# Side-chain replacements in a minibinder against a bacterial DUF1398 protein

The target is a bacterial DUF1398 domain-containing protein.

Target sequence: MDDRTRAIIVSAFEASSQGRIHFGDMIGQLMQARVESYHVDYRAGRATCYLPDGDTLDVGVELPPRGIADTFDAEALRAAIRGAQQGQLMYPQFKQLSQAAGCCSYTVWIAGRHVTYAGRHGDTHVERFPD

Starting binder sequence: MTKEEEKELVQKFGNVVDNRRDFSSENMRIAQKLLLMGVKYLNNPEKYPEKFRKKLLKTLKKGVKAKTKEEFEEVFRLAKELYKEFKEIKKAQQ

Predicted starting complex, target first:
């Protein structure tokens, strides 16, 4: 992976974690770096980006300040997702609400234009990218 | 308040929740419920009566300005009251 691609990815995750960009901006930056998907594991504190040529990049993300709820509340999760998609909230707020809704990990399928969210017991929710 | 000001208020309170390490587990859940109510309000403002809306925004303002334990205790007390009202509003919408 070249230095420019790595810098774009690291910068996008940093900006997102600091609440400086919303979801659509982050996806646009990761597309520029040719990221096809990424997986966030809240408990491991890691995001892994996947590129079409087989390159990967692990980026550290902050661990949650509190635990992840045991019960998966898809309705609360959808409210947080819609807020993020509509630009009503940035990643720091989404992170708190998604963990409170029981989300422990998610995969952003940039090429597939959807996100798969997972709970601690294997419950899932799929949300498509807005048009 | 303008829609942009309401959005910024919710985001500022979310930053308070994200940065606090000293809330009890119970108070963190109450703070997260207040944040969730803020986001649901922003998503569909018309679904909420004016009285609830004013109380929600005032409580969020208090949460953003709070510095002391006593100030946060008042915010959490108000958030619990709001959450009871919120559940009743959701029931009426089904």
């Amino acid at each position: 992976m070249d230095d420019r691609t790595r810098a774009i990815i690291v910068s996008a995750f940093e900006a997102s974690s600091q609440g400086r960009i919303h979801f659509g901006d982050m996806i646009g930056q990761l597309m520029q770096a040719r990221v096809e998907s990424y997986h966030v594991d809240y408990r491991a504190g890691r995001a892994t980006c996947y590129l079409p040529d087989g390159d990967t990049l692990d980026v550290g993300v902050e661990l949650p300040p509190r635990g992840i709820a045991d019960t998966f509340d898809a309705e609360a999760l959808r409210a947080a997702i819609r807020g993020a998609q509509q630009g009503q909230l940035m990643y720091p707020q989404f992170k708190q609400l998604s963990q409170a809704a029981g989300c422990c990990s998610y995969t952003v399928w940039i090429a597939g234009r959807h996100v798969t969210y997972a709970g601690r017991h294997g419950d899932t929710h799929v949300e498509r990218f807005p048009d | 308040m303008t829609k942009e000001e309401e959005k910024e208020l919710v985001q500022k309170f979310g930053n308070v929740v994200d940065n606090r390490r000293d809330f009890s587990s119970e108070n963190m859940r109450i703070a997260q419920k207040l944040l969730l109510m803020g986001v649901k309000y922003l998503n569909n403002p018309e679904k909420y009566p004016e009285k609830f809306r004013k109380k929600l925004l005032k409580t969020l303002k208090k949460g953003v300005k709070a510095k002391t334990k006593e100030e946060f205790e008042e915010v959490f007390r108000l958030a619990k009251e709001l959450y009871k009202e919120f559940k009743e509003i959701k029931k009426a919408q089904q």

Nothing here has been assayed; all structures and effects on binding are a model's predictions.

## Round 1: Asp22Asn/Ser24Ala/Asn43Asp

With the starting binder as the reference, what follows from Asp22Asn/Ser24Ala in a loop and Asn43Asp in helix 2?

Prediction: The calculation disfavors this variant, so the reference stays. Both loop positions only graze target Arg66, before and after. Binder Asn43 hydrogen-bonds to the backbone of target Ala79, whereas Asp43 merely brushes target Arg82 and Gln86, perhaps because a carboxylate cannot donate that bond.

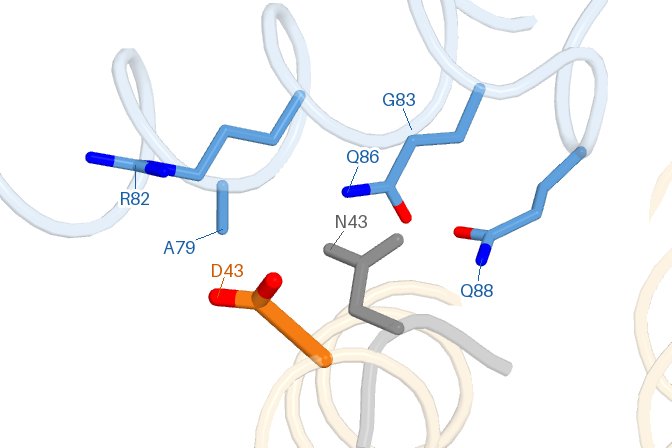
Asn43Asp near target Ala79, Arg82 and Gln86, with the old side chain gray, the new one orange and target residues blue. Here and below, any dashes link polar atoms that lie close in one sampled model; only those that persist from model to model count as bonds in the text.

## Round 2: Asp18Ser/Arg21Ser/Asn43Gln

How does the binder fare with Asp18Ser in helix 1, Arg21Ser in the following loop and Asn43Gln in helix 2?

Prediction: Modelled affinity is far higher, and this becomes the reference. Binder Asp18 makes a salt bridge with target Lys95 and a hydrogen bond to Gln96, but sits near the like charge of Glu62. Ser18 avoids that repulsion, lies against target Pro92 and hydrogen-bonds to Gln93. Ser21 gives up arginine's contact with target Pro65. The longer Gln43 keeps the bond to target Ala79 and adds one to Gln88. No replacement can be credited alone.

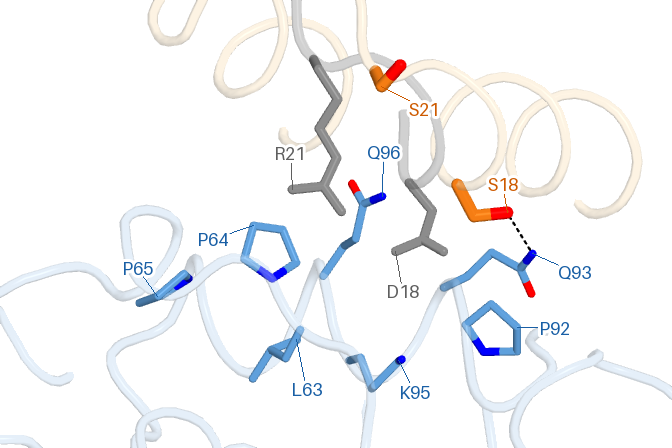
Asp18Ser/Arg21Ser with target Pro65, Pro92, Gln93, Lys95 and Gln96.

## Round 3: Lys7Tyr/Met28Tyr

What happens when Lys7Tyr/Met28Tyr places tyrosines in helices 1 and 2?

Prediction: The pair is far inferior by the score and is dropped. Binder Tyr7 still rests against target Gln88 but lacks lysine's hydrogen bond to the Gln86 backbone. Tyr28 leans on target Arg66, where Met28 only skims target Gln96. The missing backbone bond may outweigh that added packing.

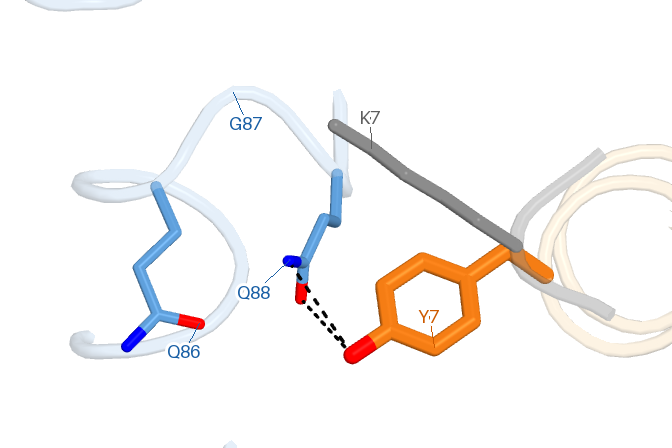
Lys7Tyr beside target Gln86, Gly87 and Gln88.

## Round 4: Leu35Val

What does Leu35Val, a shorter hydrophobic side chain in helix 2, do?

Prediction: Computed affinity is lower, so leucine stays. Binder Leu35 nestles among target Leu89, Gln93 and Leu97, while valine hardly reaches those leucines. Neighboring binder Leu36 gains contact with target Ala79 and Ala80, but binder Gln32 and Gln43 lose their bonds to target Gln96 and Ala79. Leucine's reach probably helps seat the helix.

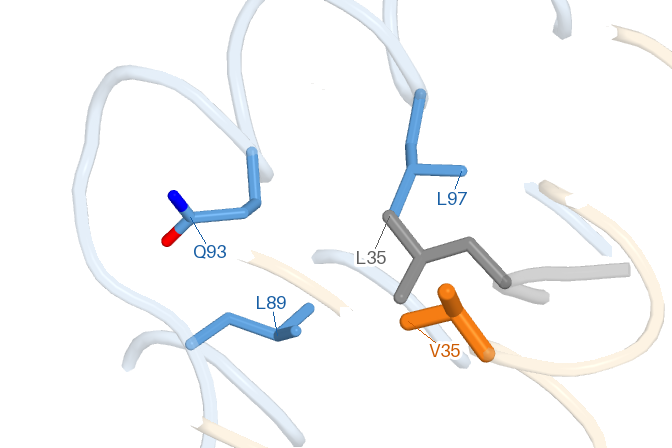
Leu35Val with target Leu89, Gln93 and Leu97.

## Round 5: Asn15Asp/Arg29Met/Gln32Lys

Asn15Asp in helix 1 and Arg29Met/Gln32Lys in helix 2 redistribute charge. With what result?

Prediction: By the model, this binder is much less likely to bind, and it is set aside. Asp15 retains the hydrogen bond to target Gln93, and position 29 has no lasting contact either way. Lys32 lies against target Gln96 and Ala100, without glutamine's bond to Gln96 or its contact with Leu97, a plausible source of the decline.

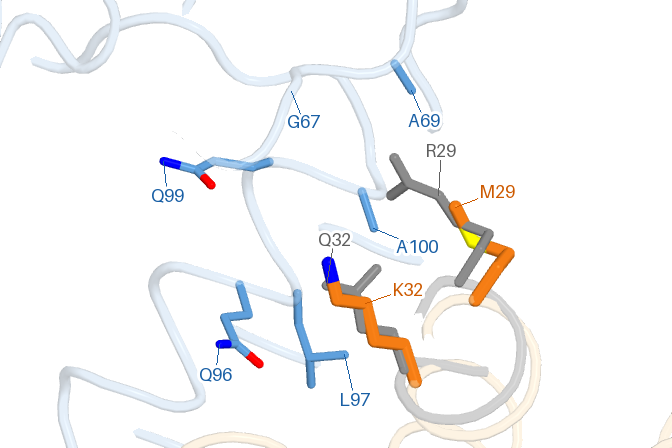
Arg29Met/Gln32Lys with target Gln96, Leu97 and Ala100.

## Round 6: Gly14Asn/Asn15Phe/Gln32His

How do Gly14Asn/Asn15Phe in helix 1 and Gln32His in helix 2 compare with the reference?

Prediction: They are strongly disfavored by the calculation and are not kept. The model cannot place this binder reliably, so its contacts are unknown. In the reference, the binder's Gly14 backbone and Asn15 hydrogen-bond to target Gln93, and binder Gln32 to target Gln96. A side chain at 14 might crowd that close approach, and phenylalanine cannot replace an amide's bond.

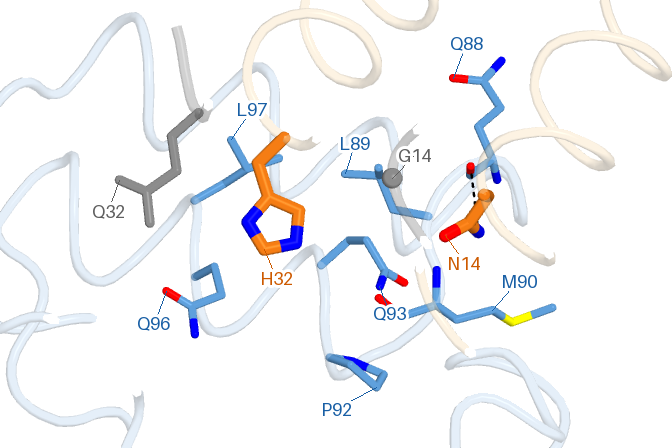
Gly14Asn/Gln32His with target Leu89, Gln93, Gln96 and Leu97.

## Round 7: Gln11Leu

What is the effect of Gln11Leu, which exchanges an amide for a hydrocarbon in helix 1?

Prediction: Expected affinity is higher, making this the reference. Binder Gln11 hydrogen-bonds to the backbone of target Gly87 and touches Gln88. Leucine surrenders the bond but contacts both Gln88 and Leu89 on the target. Covering the nonpolar Leu89 appears to be worth more than the polar link.

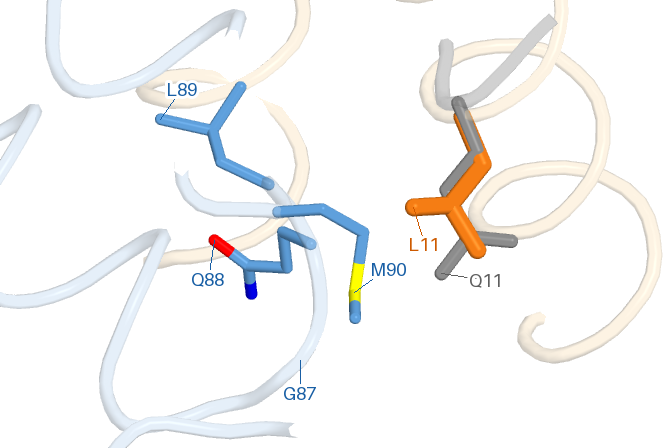
Gln11Leu beside target Gly87, Gln88, Leu89 and Met90.

## Round 8: Leu11Phe

How does the same position respond to the aromatic ring of Leu11Phe?

Prediction: Phenylalanine is inferior by the score, and leucine remains. The ring meets target Met90 in place of Gln88 and Leu89. Target Gln93 also loses its bond to the binder's Gly14 backbone and its contact with binder Leu35, suggesting that the bulk disturbs the nearby fit.

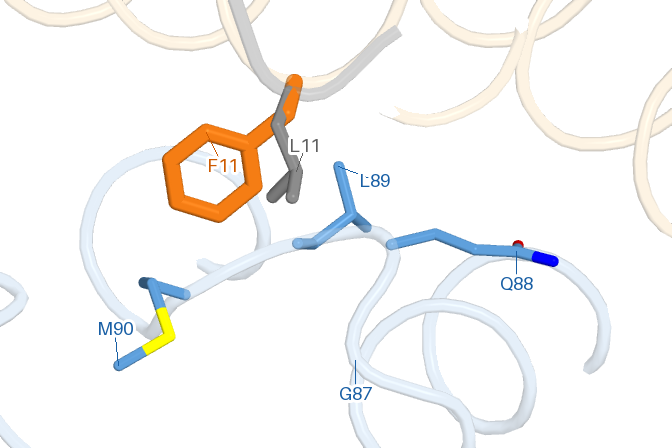
Leu11Phe with target Gln88, Leu89 and Met90.

## Round 9: Arg29Thr/Lys40Tyr/Leu42Gln

What comes of Arg29Thr/Lys40Tyr/Leu42Gln, all in helix 2?

Prediction: The model finds binding less likely, leaving the reference in place. Position 29 still makes no persistent contact. Binder Tyr40 trades lysine's salt bridge with target Glu75 for packing there and a bond to the target's Ala76 backbone. Gln42, like leucine, lies against target Gln88, while binder Gln32 loses its bond to target Gln96. The combination leaves the cause open.

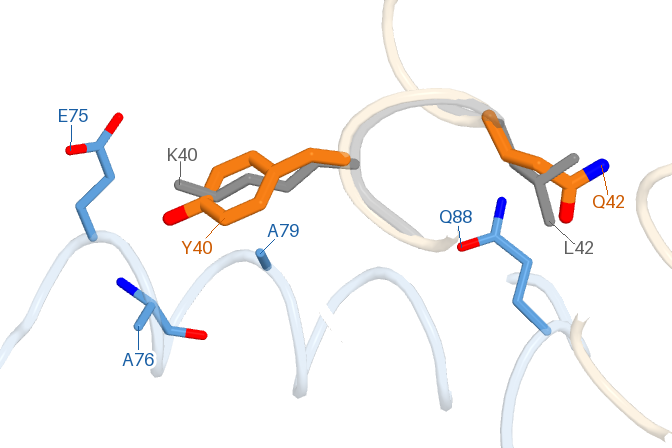
Lys40Tyr/Leu42Gln with target Glu75, Ala76, Ala79 and Gln88.

## Round 10: Leu11Val/Leu35Lys

Where does Leu11Val/Leu35Lys, changing leucines in helices 1 and 2, leave the design?

Prediction: Its computed affinity is far lower, and both leucines stay. No trustworthy arrangement of the complex emerges. In the reference both residues cover target Leu89, and Leu35 also meets target Gln93 and Leu97. Valine may fall short, and lysine would probably bury a charge against nonpolar surface.

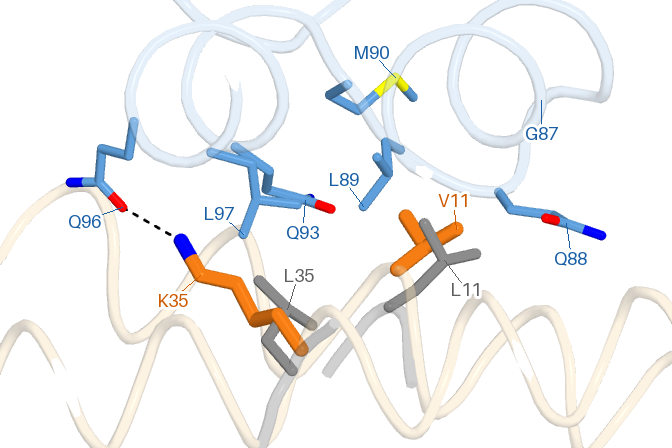
Leu11Val/Leu35Lys with target Gln88, Leu89, Gln93 and Leu97.

## Round 11: Leu42Gln

What does Leu42Gln in helix 2 do by itself?

Prediction: It is disfavored by the calculation and discarded. Binder Leu42 rests on target Gln88, whereas glutamine makes only glancing contact, with no other contacts changing. Even a polar target residue has methylene groups, and leucine seems better suited to covering them.

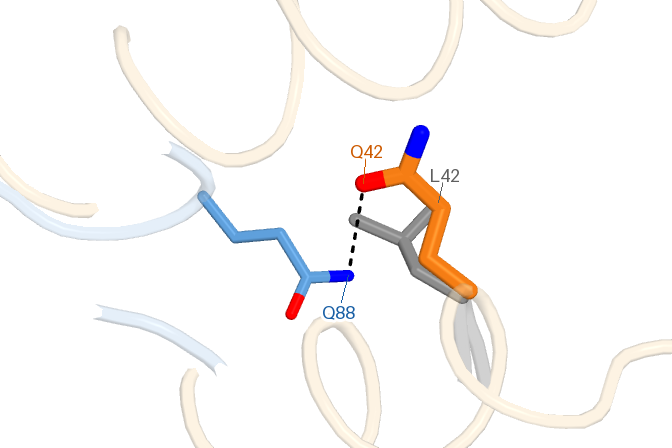
Leu42Gln beside target Gln88.

## Round 12: Val10Leu/Val17Ser/Gln43Tyr

How do Val10Leu/Val17Ser in helix 1 and Gln43Tyr in helix 2 perform together?

Prediction: By the score they are far inferior, so the reference holds. Binder position 10 remains at the fringe of target Gln88, and position 17 loses a faint contact with target Gln96. Tyr43 packs against and hydrogen-bonds to target Arg82, abandoning glutamine's bonds to Ala79 and Gln88. That exchange may be costly, as may the loss of binder Gln32's bond to target Gln96.

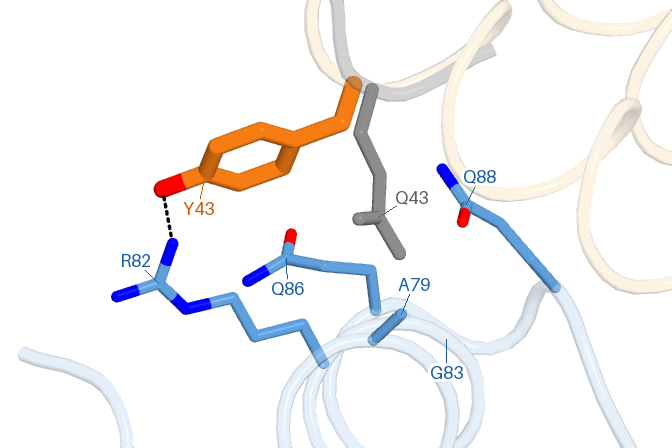
Gln43Tyr with target Ala79, Arg82 and Gln88.

## Round 13: Lys7Met/Leu35Phe/Lys40Arg

What results from Lys7Met in helix 1 with Leu35Phe/Lys40Arg in helix 2?

Prediction: Binding is much less likely by the model, and none is retained. The binder's placement is too uncertain to read contacts from. Methionine cannot reproduce Lys7's bond to the target's Gln86 backbone, and phenylalanine may overfill leucine's site between target Leu89 and Leu97. Arginine could in principle preserve the salt bridge with target Glu75.

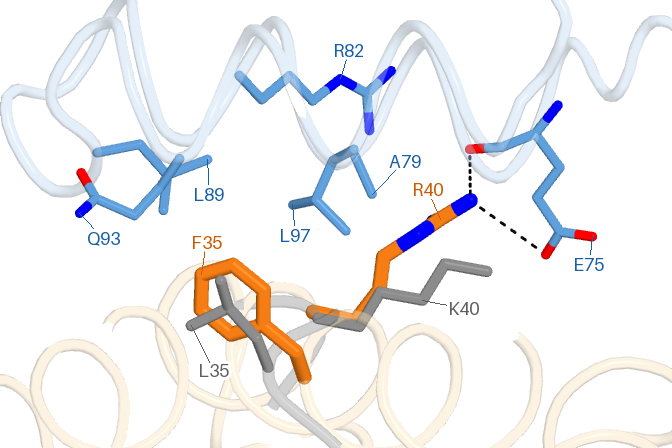
Leu35Phe/Lys40Arg with target Glu75, Ala79, Leu89 and Leu97.

## Round 14: Asn15Glu/Ser18Ala

How does helix 1 respond to Asn15Glu/Ser18Ala?

Prediction: Modelled affinity is lower, and the reference is unchanged. Binder Asn15 and Ser18 each hydrogen-bond to target Gln93. Glu15 scarcely meets it, and Ala18 sits against target Pro92 and Gln93 with no hydroxyl to offer. Packing alone apparently does not make up for those bonds.

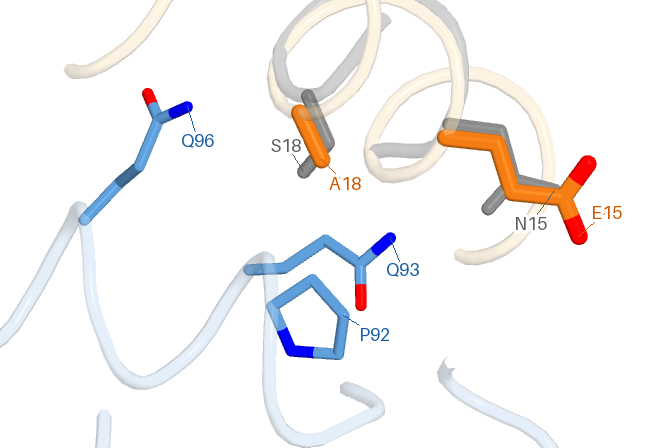
Asn15Glu/Ser18Ala with target Pro92, Gln93 and Gln96.

## Round 15: Gln32Val/Leu42Tyr/Gln43Leu

What happens with Gln32Val/Leu42Tyr/Gln43Leu along helix 2?

Prediction: The calculation heavily disfavors the set, which is dropped. Binder Tyr42 maintains contact with target Gln88. Val32 only grazes target Gln96 and Leu97, and Leu43 lies against target Ala79 and Arg82. Neither can form the hydrogen bonds of the glutamine it replaces, a likely contributor. Binder Lys7 also loses its bond to target Gln86.

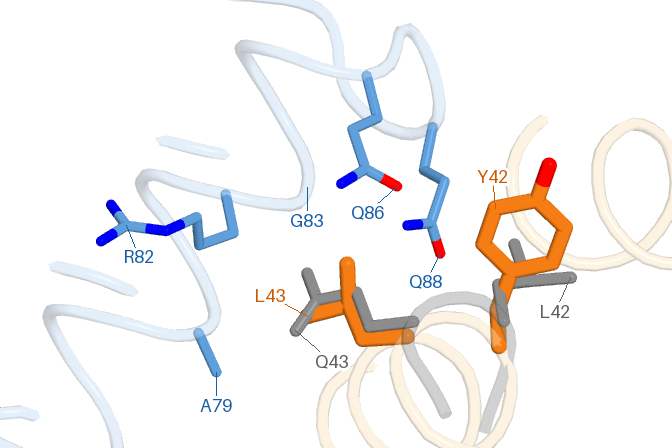
Leu42Tyr/Gln43Leu with target Ala79, Arg82 and Gln88.

## Round 16: Ser21Met/Gln32Lys

What does Ser21Met in the loop do alongside Gln32Lys in helix 2?

Prediction: Expected affinity is much lower, so neither is kept. Binder position 21 has no stable contact as either residue. Lys32 touches target Gln96 and Leu97 but lacks glutamine's hydrogen bond to Gln96. The parallel with round 5 points toward position 32, although neither round isolates it.

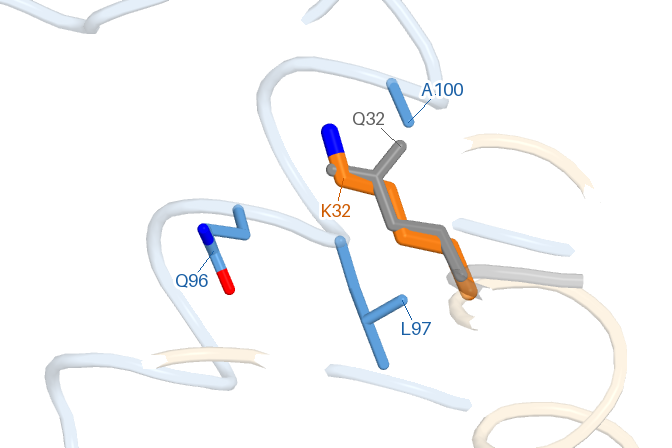
Gln32Lys with target Gln96, Leu97 and Ala100.

## Round 17: Ser18Thr/Lys40Met

How does the design fare with Ser18Thr in helix 1 and Lys40Met in helix 2?

Prediction: It is superior by the score and becomes the reference. Binder Thr18 keeps serine's hydrogen bond to target Gln93 and, with its extra methyl group, extends packing to Pro92 and Gln96. Met40 forgoes the salt bridge with target Glu75 but lies along Glu75 and Ala79. Added packing at either site could explain the gain.

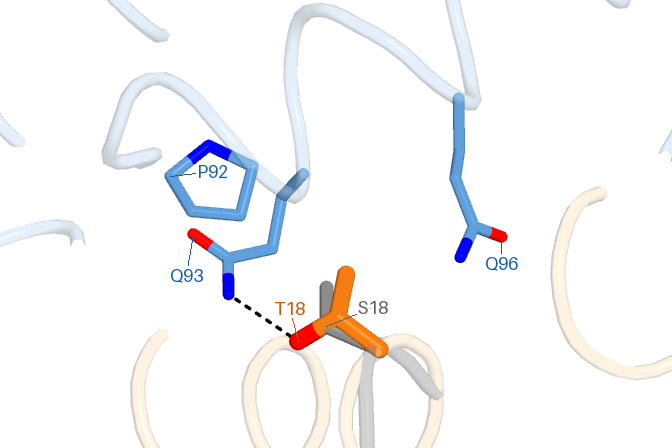
Ser18Thr with target Pro92, Gln93 and Gln96.

## Round 18: Leu11Thr/Leu35Thr/Gln43Met

What follows from Leu11Thr in helix 1 and Leu35Thr/Gln43Met in helix 2?

Prediction: The model rates this variant far less likely to bind, and the reference stands. Binder Thr11 bonds to the target's Gln88 backbone and Thr35 touches target Leu97, but neither covers target Leu89 as the leucines do. Met43 exchanges glutamine's hydrogen bonds for contact with target Ala79 and Arg82. Binder Gly14 and Thr18 also lose their bonds to target Gln93, so the cost is probably shared.

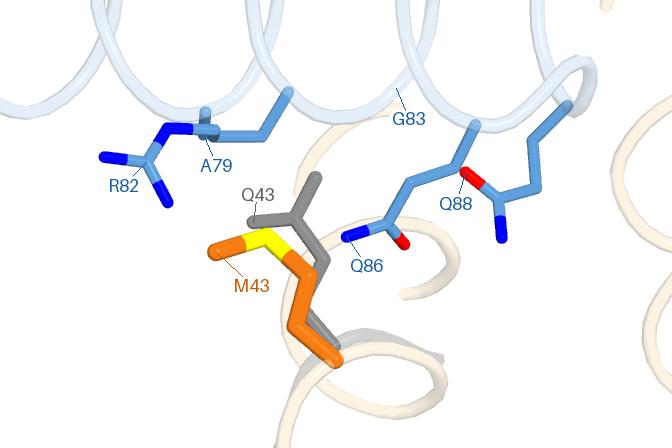
Gln43Met with target Ala79, Arg82 and Gln88.

## The resulting design: Gln11Leu/Asp18Thr/Arg21Ser/Lys40Met/Asn43Gln

The best design is that of round 17, with far higher predicted affinity than the start and a confidently modelled interface.

Final binder sequence: MTKEEEKELVLKFGNVVTNRSDFSSENMRIAQKLLLMGVMYLQNPEKYPEKFRKKLLKTLKKGVKAKTKEEFEEVFRLAKELYKEFKEIKKAQQ

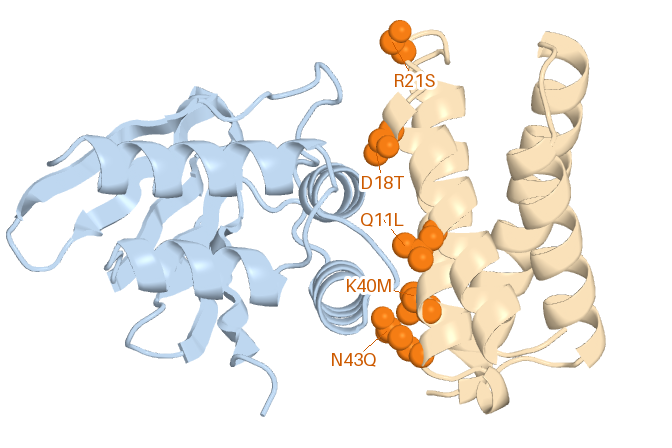
The whole final complex, with the target pale blue, the binder pale orange and side chains that differ from the start as orange spheres.

## What this target wants from a binder

The predictions favor leucines at binder positions 11, 35 and 42, which, together with Val39, cover target Gln88, Leu89 and Leu97. Size and shape seem to matter as well as hydrophobicity: phenylalanine at 11, valine at 35 and glutamine at 42 are each disfavored alone.

Around this patch, the favored designs supply hydrogen bonds. Binder Gly14, Asn15 and a small hydroxyl residue at 18 engage target Gln93. Binder Gln32 pairs with target Gln96, binder Gln43 links target Ala79 and Gln88, and binder Lys7 reaches the target's Gln86 backbone. Methionine is accommodated at 40, while binder Lys90 provides a salt bridge to target Glu75.

On the less direct evidence of combined replacements, the predictions argue against polar or charged residues at 35, aspartate at 18 near target Glu62, and giving up the amides at 15, 32 and 43, even for side chains that make new contacts.